# A Nanobody against Asparagine Synthetase B from Flammeovirgaceae

Target, asparagine synthetase B: MKNMMIKYIHSLILLISFFCLQLNAQELEHKPRKSETGLATYTMGDGTYVKVTYGRPKMKSDFDTKFGVSVPWRKLWRFGDDDATEITVTEKVTLAGQPLEAGTYSLYAIPDTAEWTLIVNKAVGQWGTFKYDQSKDVFRVKLPSLNSFKIFKKFSIFLQEDPEGCNLVAIWQRVSIVAPIRKEEESE

Starting nanobody: QVQLVESGGGLVQPGGSLRLSCAASGFKFYLFDMNWYRQVPGQGLEWVTSIDIVDIGDYADSVKGRFTVSRDNPKSTVSLQMNSLKPEDTGVYYCMAGQLTPGTIEHWGQGTQVTVSS

Modelled complex:
Amino acid sequence: MKNMMIKYIHSLILLISFFCLQLNAQELEHKPRKSETGLATYTMGDGTYVKVTYGRPKMKSDFDTKFGVSVPWRKLWRFGDDDATEITVTEKVTLAGQPLEAGTYSLYAIPDTAEWTLIVNKAVGQWGTFKYDQSKDVFRVKLPSLNSFKIFKKFSIFLQEDPEGCNLVAIWQRVSIVAPIRKEEESE
Amino acid sequence: QVQLVESGGGLVQPGGSLRLSCAASGFKFYLFDMNWYRQVPGQGLEWVTSIDIVDIGDYADSVKGRFTVSRDNPKSTVSLQMNSLKPEDTGVYYCMAGQLTPGTIEHWGQGTQVTVSS
Repeated sequence: MKNMMIKYIHSLILLISFFCLQLNAQELEHKPRKSETGLATYTMGDGTYVKVTYGRPKMKSDFDTKFGVSVPWRKLWRFGDDDATEITVTEKVTLAGQPLEAGTYSLYAIPDTAEWTLIVNKAVGQWGTFKYDQSKDVFRVKLPSLNSFKIFKKFSIFLQEDPEGCNLVAIWQRVSIVAPIRKEEESE
Repeated sequence: QVQLVESGGGLVQPGGSLRLSCAASGFKFYLFDMNWYRQVPGQGLEWVTSIDIVDIGDYADSVKGRFTVSRDNPKSTVSLQMNSLKPEDTGVYYCMAGQLTPGTIEHWGQGTQVTVSS
């Protein structure tokens, strides 16, 4: 009686442990992430919702130059780390003056010293730039490269409040770009 | 036309408080770091505080813990709350909008007088 109950308890513990291991293995079906996941959200006054999900690479020290080194100038960059950066908008907006229909899109960038190219692409669920398909670009827009007086060690995306919508601010090291997000006027 | 207009200066006793405001127009305010400088009598122009485009402030050692900078992008304003004022805080306070890359752009206000005296 007592020995049989102990055997059942040990068997139950093994089954629970096996079940937990199987759950963990199933949840890790893609590569382990190297960077923290970032999330930025903003709801406009009319209820229009904007969401950005992205990976947050970081500098190892203040002397860890990324742009022009591990992130080459004038080359396609995943605009983050790990999975491609994605933006979701729930209504039609403009992004940096370009029309953007409601939906989810990947964001890529081509960094350069004076200005960046921000790329909006229809393909989602991408990892890095491996399967980047330029034919699915919705648009490309050039944005001035701005300098910060502070070093931002982690790549960060903010959705900053504005009277006419919000501003997507991407900043890493001393470099930032700003892409205004505005509600497109239906009529004047 | 670019404009920066400071307000809120005045005469205050030591230990008092003032709130300065700077109203901006004629440029894309959200692209600029905002700065406060002061001209102290008998000294050169002195940096007081800055607030960047993502609302992170930085302060001169002489004002840390007493001064607070803030910005309001919808209203295109930057504010400076000055507490525990000292006679050495006396001066003309200037608002400056800066954009340093790819080239230096600086827009300056006309200044507002702050006098801390008994």

Nothing here was measured in a laboratory: the structures are computed models, and each effect was called from a structure prediction model's score for the interface.

## I53L

Residues are numbered sequentially along each chain shown. The first variant changed one residue in CDR2 of the binder, replacing Ile53 with leucine. The starting design had no reliably predicted placement on the target, so the old contacts of Ile53 cannot be stated.

The mutation scored about level with the starting design and was not carried forward. In the variant's model, the backbone of Leu53 hydrogen-bonded to the target's Gln160, which lies in a strand. Isoleucine and leucine are equally greasy and nearly the same size, which probably explains why so little changed.

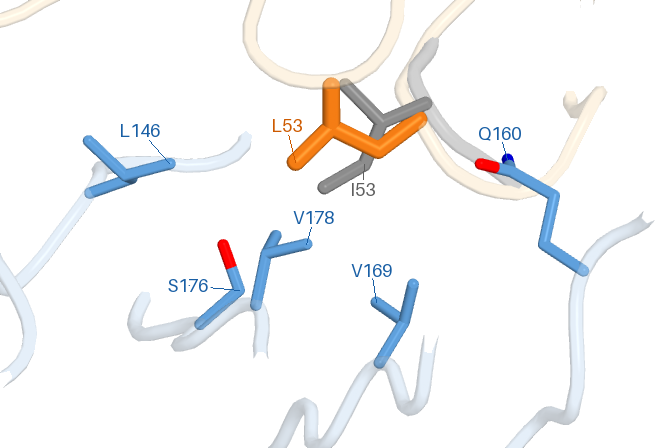
Close-up of I53L, with the old side chain in gray, the new one in orange and target residues, including Leu146, Gln160 and Val169, in blue. Throughout, dashed lines are the polar contacts of just the one model drawn; some don't hold up in repeat predictions, and the text doesn't count them.

## D33E/I53L/V54W

This variant combined a CDR1 mutation, D33E, with two in CDR2, I53L and V54W. The first lengthened an acidic side chain, the second reshaped a greasy one, and the third replaced compact valine with the largest aromatic residue. The starting design was still the running best, so the earlier contacts of all three were unknown.

The combination ranked lower than the running best and was dropped. None of the three new residues had a dependable position against the target. I53L alone had been close to neutral, so the drop more likely came from D33E, V54W or the combination, but the variant does not separate them.

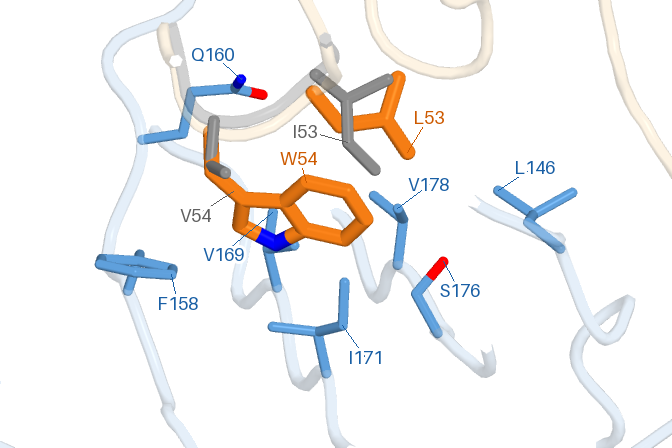
Close-up of V54W and I53L, with target residues including Phe158, Gln160 and Val169.

## Y30S/S50R/L100Y

Here the mutations were spread over three loops: Y30S in CDR1, S50R in CDR2 and L100Y in CDR3. Together they removed an aromatic ring, introduced a positive charge and exchanged a greasy side chain for a larger aromatic one. The old residues again had no trustworthy contacts to describe.

The variant is predicted to impair binding, and the starting design remained the running best. The new residues could not be placed with confidence either, so no contact explains the result and no single mutation can be blamed.

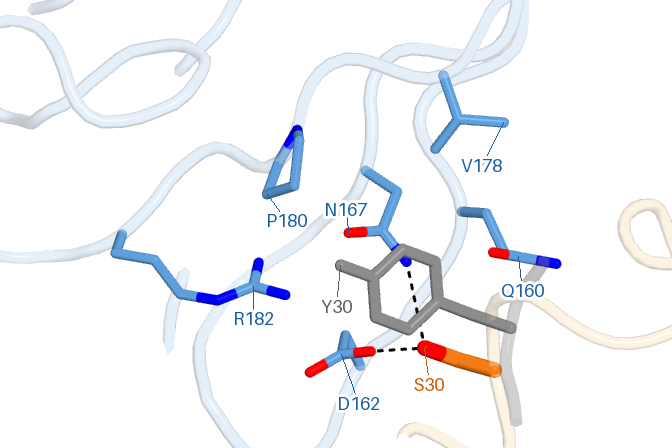
Close-up of Y30S, with target residues including Asn167, Val178 and Pro180.

## I51F

Ile51 lies in CDR2. This variant replaced it with phenylalanine, keeping the position nonpolar but adding a bulky ring. What Ile51 did at the interface, if anything, was not known.

I51F alone was inferior by the score, and it was not kept. Phe51 had no well-defined position at the interface. The extra bulk may have disturbed the loop's own packing, but that is an inference rather than something the contacts show.

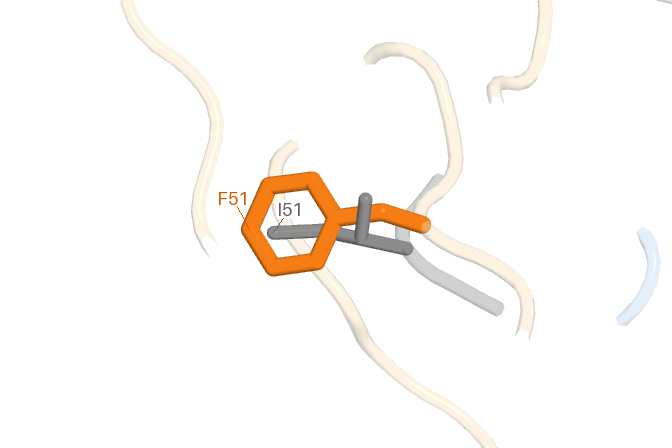
Close-up of I51F, where no target residue is close enough to be drawn.

## V54R

The next mutation returned to position 54 in CDR2, this time by itself. It replaced a short, nonpolar valine with a long, positively charged arginine. The starting design still offered no reliable view of what Val54 touched.

V54R is expected to reduce affinity, so valine stayed. The model gave no settled contacts for Arg54. A long charged side chain may simply have been harder to accommodate here than a compact nonpolar one.

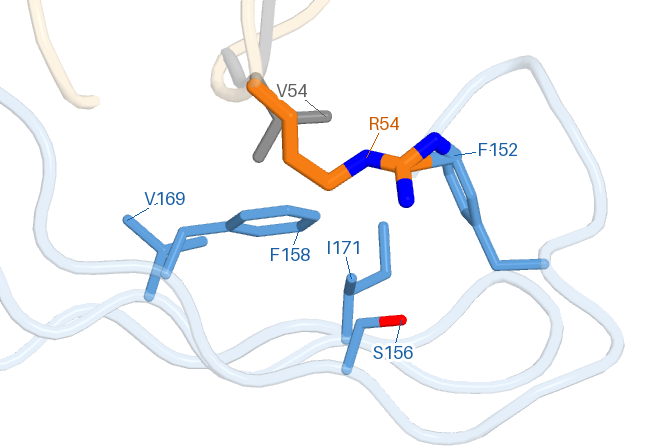
Close-up of V54R, with target residues including Phe152, Phe158 and Val169.

## T101G

Thr101 sits in CDR3. Mutating it to glycine removed the whole side chain, leaving a smaller and more flexible residue. As before, the contacts of the old residue were undefined.

This variant scored above the starting design and became the running best, so T101G was carried forward. Gly101 now lay lightly against Ser145 and Asn147, both in target loops. With no side chain to fit, glycine may have let CDR3 settle more easily against this surface.

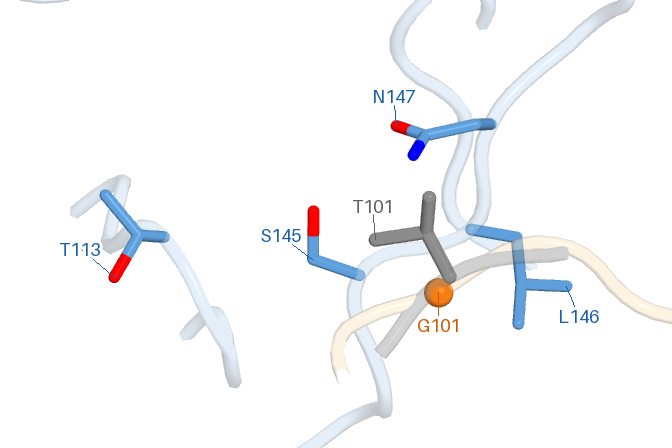
Close-up of T101G, with target residues including Ser145, Leu146 and Asn147.

## V54Y/P102A

With the new running best, old contacts could be described. In CDR2, Val54 nestled against the target's Phe152, Phe158 and Val169, a nonpolar group. In CDR3, Pro102 rested on Ala114. The variant put tyrosine at position 54 and alanine at position 102.

It ranked below the running best, and neither mutation was retained. Reliable contacts were lost at both positions. Tyrosine is much larger than valine and carries a polar hydroxyl, so it may have suited the nonpolar surroundings less well, although P102A could also have contributed.

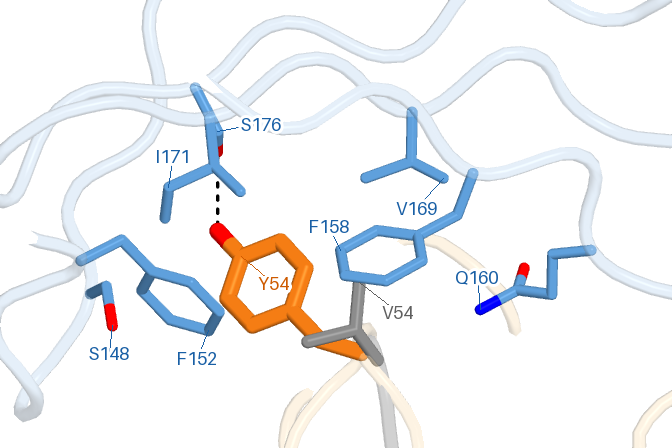
Close-up of V54Y, with target residues including Phe152, Phe158 and Val169.

## D33G/I53Y/G101I

Three loops changed at once. Asp33 in CDR1 had been in contact with Phe149. Ile53 in CDR2 had touched Val169, while its backbone hydrogen-bonded to Gln160. Gly101 in CDR3 had only light contact with Ser145 and Asn147. They became glycine, tyrosine and isoleucine respectively.

The variant is predicted to impair binding and was set aside. None of the new residues kept a well-supported contact. G101I put bulk back where glycine had been favored, which may have mattered, but the other two mutations could equally have contributed.

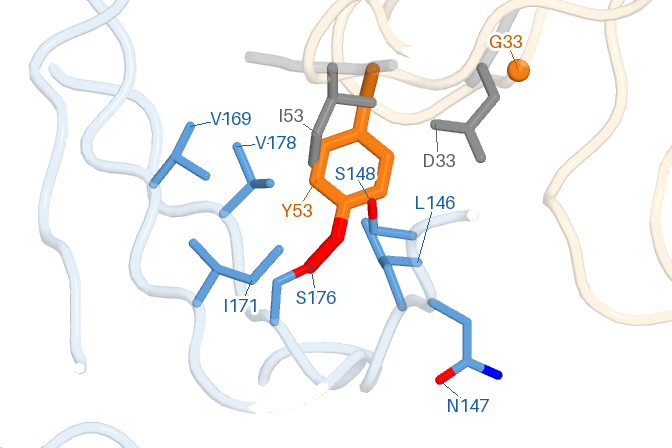
Close-up of I53Y and D33G, with target residues including Asn147, Ser148 and Val169.

## I53L/P102A/T104I

This variant joined I53L in CDR2 to P102A and T104I in CDR3. Beforehand, Ile53 touched Val169 and hydrogen-bonded through its backbone to Gln160, Pro102 lay against Ala114, and Thr104 had no lasting contact with the target.

The combination was superior by the score, and all three mutations entered the running best. Yet the contacts became sparser: Leu53 kept the backbone bond to Gln160 but not the contact with Val169, Ala102 no longer held Ala114, and Ile104 touched nothing consistently. The contacts therefore do not explain the gain, and its source among the three remains open.

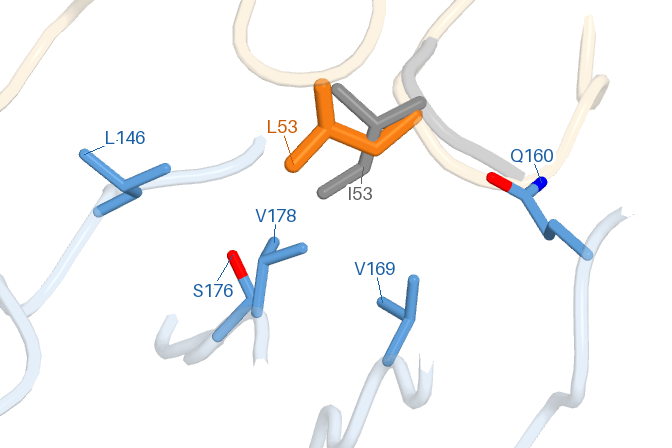
Close-up of I53L, with target residues including Leu146, Gln160 and Val169.

## Y30W/D52T/L53F

In the running best, Tyr30 of CDR1 lay against Asn167, Val178 and Pro180. In CDR2, Asp52 touched Phe149, and the backbone of Leu53 hydrogen-bonded to Gln160. The variant introduced tryptophan, threonine and phenylalanine at these positions.

It ranked far lower, and all three mutations were discarded. The binder moved to a different placement, although many contacts remained or were added. The backbones of Trp30 and Phe53 both bonded to Gln160, Phe53 also touched Val169 and Val178, and Thr52 met Phe149, Lys150 and Phe152. Asp33 even gained hydrogen bonds to Ser148 and to the backbone of Phe149. The larger rings at 30 and 53 may have forced the move, but the contacts alone would not have foretold so large a loss.

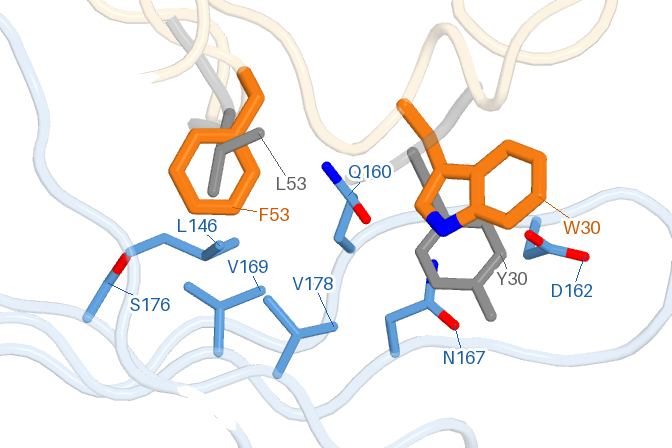
Close-up of Y30W and L53F, with target residues including Gln160, Asn167 and Val178.

## D33E/L100N

Asp33 in CDR1 touched the target's Phe149. Leu100 in CDR3 shared a backbone-to-backbone hydrogen bond with Asn147. This variant lengthened the acid to glutamate and replaced the greasy leucine with polar asparagine.

The pair is expected to enhance affinity, and both mutations were carried forward. Glu33 touched Ser148 and Phe149, and its side chain hydrogen-bonded to Ser148 and to the backbone of Phe149. Asn100 kept the backbone-to-backbone bond, made another from its backbone to Asn147, and lay against that residue. Glutamate's extra length probably helped it reach these partners, though the two mutations were not tested apart.

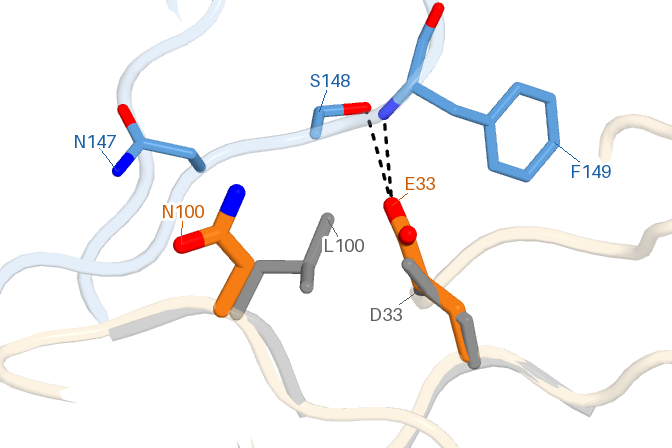
Close-up of L100N and D33E, with target residues Asn147, Ser148 and Phe149.

## E33F/I56Q/D58M

Glu33 now held the contacts just described. In CDR2, Ile56 lay against Lys150 and Phe152, and Asp58 against Phe149. The variant replaced them with phenylalanine, glutamine and methionine.

It scored far below the running best, and none of the mutations was kept. Phe33 retained contact with Phe149 but lost the hydrogen bonds. Gln56 touched the same two residues as before, while Met58 added Lys150 to Phe149. Nearby, the backbone of Gly57 gained a hydrogen bond to Lys150, and Asn100 lost its side contact with Asn147. Phenylalanine's side chain cannot replace glutamate's hydrogen bonds, a likely part of the loss, but the other mutations may share it.

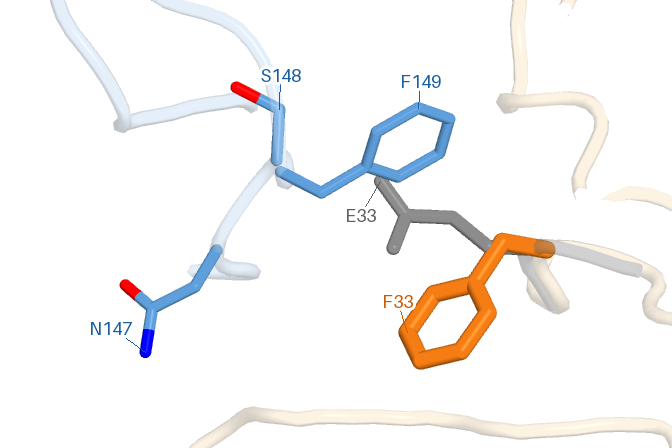
Close-up of E33F, with target residues Asn147, Ser148 and Phe149.

## K28T/I56Q/G98R

This variant tried I56Q in different company. Ile56 still touched Lys150 and Phe152, whereas Lys28 in CDR1 and Gly98 in CDR3 had no lasting contact with the target. Lys28 became threonine and Gly98 became arginine.

The variant ranked higher than the running best, and all three mutations were carried forward. Gln56 kept both neighbors and added a hydrogen bond to Lys150, while Thr28 and Arg98 remained without clear contacts. Tyr30 lost its contact with Pro180. Glutamine's polar end suits a lysine neighbor, which may have helped, but the gain cannot be assigned to I56Q alone.

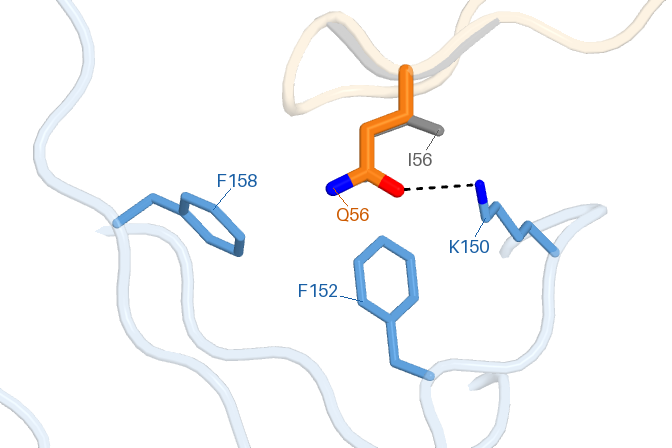
Close-up of I56Q, with the old binder laid onto the new pose and target residues Lys150, Phe152 and Phe158.

## Q99Y

Gln99, in CDR3, lay against the target's loop residue Leu146. The variant changed it alone, to tyrosine, exchanging a flexible polar side chain for a larger aromatic one.

Q99Y is predicted to improve binding and joined the running best. Tyr99 touched the same leucine, and elsewhere Glu33 lost its hydrogen bond to Ser148. The aromatic ring probably offered Leu146 a broader nonpolar surface than glutamine could.

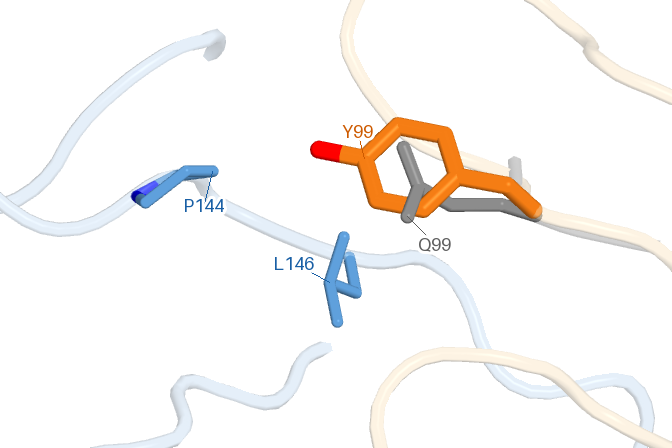
Close-up of Q99Y, with target residues Pro144 and Leu146.

## Q56V/R98G

By this point Gln56 touched Lys150 and Phe152 without a lasting hydrogen bond, and Arg98 still had no clear target contact. The variant placed valine at 56 and restored glycine at 98.

It was inferior by the score, so Gln56 and Arg98 stayed. Val56 touched the same two residues and Gly98 touched none, leaving the contacts silent about the cause. Valine lacks glutamine's polar group, which may have counted beside Lys150, but the loss of Arg98 is an equally open explanation.

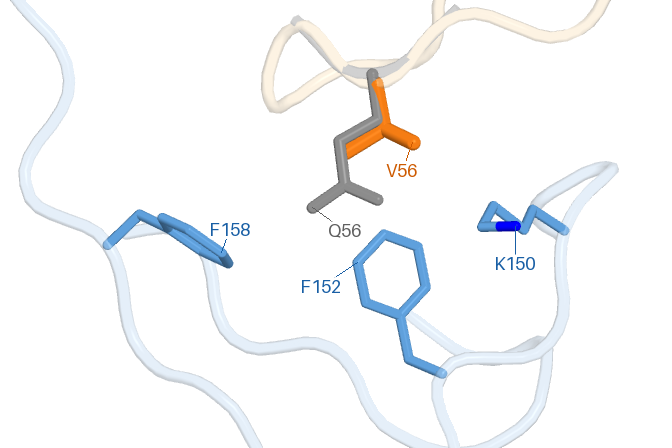
Close-up of Q56V, with target residues Lys150, Phe152 and Phe158.

## E33Y

Glu33 lay against Ser148 and Phe149, with its side chain hydrogen-bonded to the backbone of Phe149. This single mutation replaced it with tyrosine, which is aromatic and uncharged but can still form hydrogen bonds.

The variant scored below the running best, and glutamate was retained. Tyr33 was far from idle: its side chain bonded to the backbones of Asn147 and Ser148 and lay against both residues, while Asn100 gained a side-chain bond to the backbone of Asn147. What disappeared was the contact with Phe149, along with the negative charge, and either loss may have outweighed the new bonds.

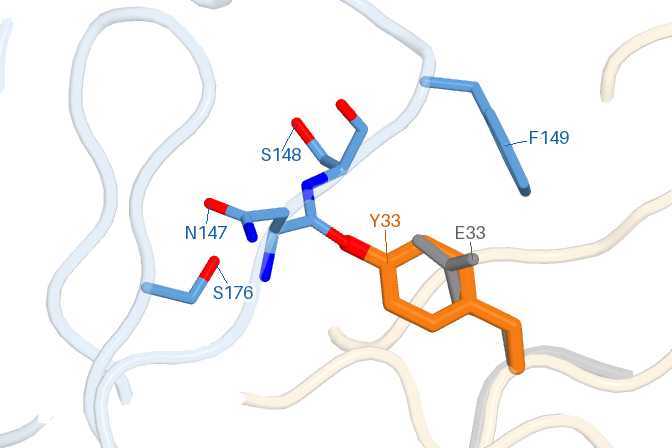
Close-up of E33Y, with target residues including Asn147, Ser148 and Phe149.

## The best design

The overall best was the running best that E33Y failed to displace. It carries K28T, D33E, I53L, I56Q, G98R, Q99Y, L100N, T101G, P102A and T104I. It ranked far above the starting design, and its interface is confidently predicted.

Best design: QVQLVESGGGLVQPGGSLRLSCAASGFTFYLFEMNWYRQVPGQGLEWVTSIDLVDQGDYADSVKGRFTVSRDNPKSTVSLQMNSLKPEDTGVYYCMARYNGAGIIEHWGQGTQVTVSS

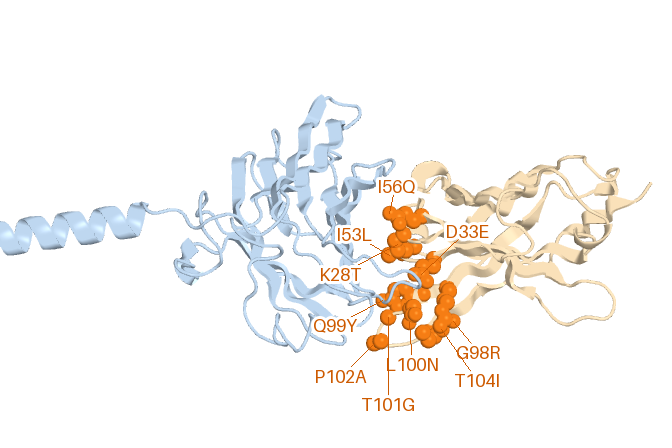
The whole final complex, with the target in pale blue, the binder in pale orange and the side chains that differ from the start as orange spheres.

## What this target wants from a binder

The predictions favor an acidic side chain at position 33, beside Ser148 and Phe149. Glutamate did well there once paired with L100N, and tyrosine alone scored lower despite its new hydrogen bonds. Ser50, Asp52 and Asp58 also touch Phe149. Arginine at 50, threonine at 52 and methionine at 58 appeared only in losing combinations, so their separate effects are unknown.

Position 54 favors a compact nonpolar residue against Phe152, Phe158 and Val169. Arginine lost alone, and tryptophan and tyrosine lost in company. At 53, leucine and isoleucine were nearly interchangeable when compared directly, and the bond to Gln160 comes from the backbone. The larger aromatics there occurred only in losing combinations. Position 51 is best left as isoleucine rather than phenylalanine.

In CDR3, the predictions favor an aromatic residue at 99, against Leu146, and a small glycine at 101. Asparagine at 100 suits Asn147, though its gain was shared with D33E. Glutamine at 56, near Lys150 and Phe152, is favored more tentatively, since it was never tested alone. The same doubt covers the changes at 28, 98, 102 and 104, which make no clear contacts.

Tyr30 and Leu31 of CDR1 meet Val178, and Tyr30 also meets Asn167. Replacing Tyr30 with serine or tryptophan occurred only in losing combinations. Framework residues Asn73, bonded to Gln160, and Pro74, against Glu161 and Pro163, complete the modelled interface but were never varied.

Above all, the predictions advise against judging a mutation by its contacts alone: several variants gained contacts and still ranked lower.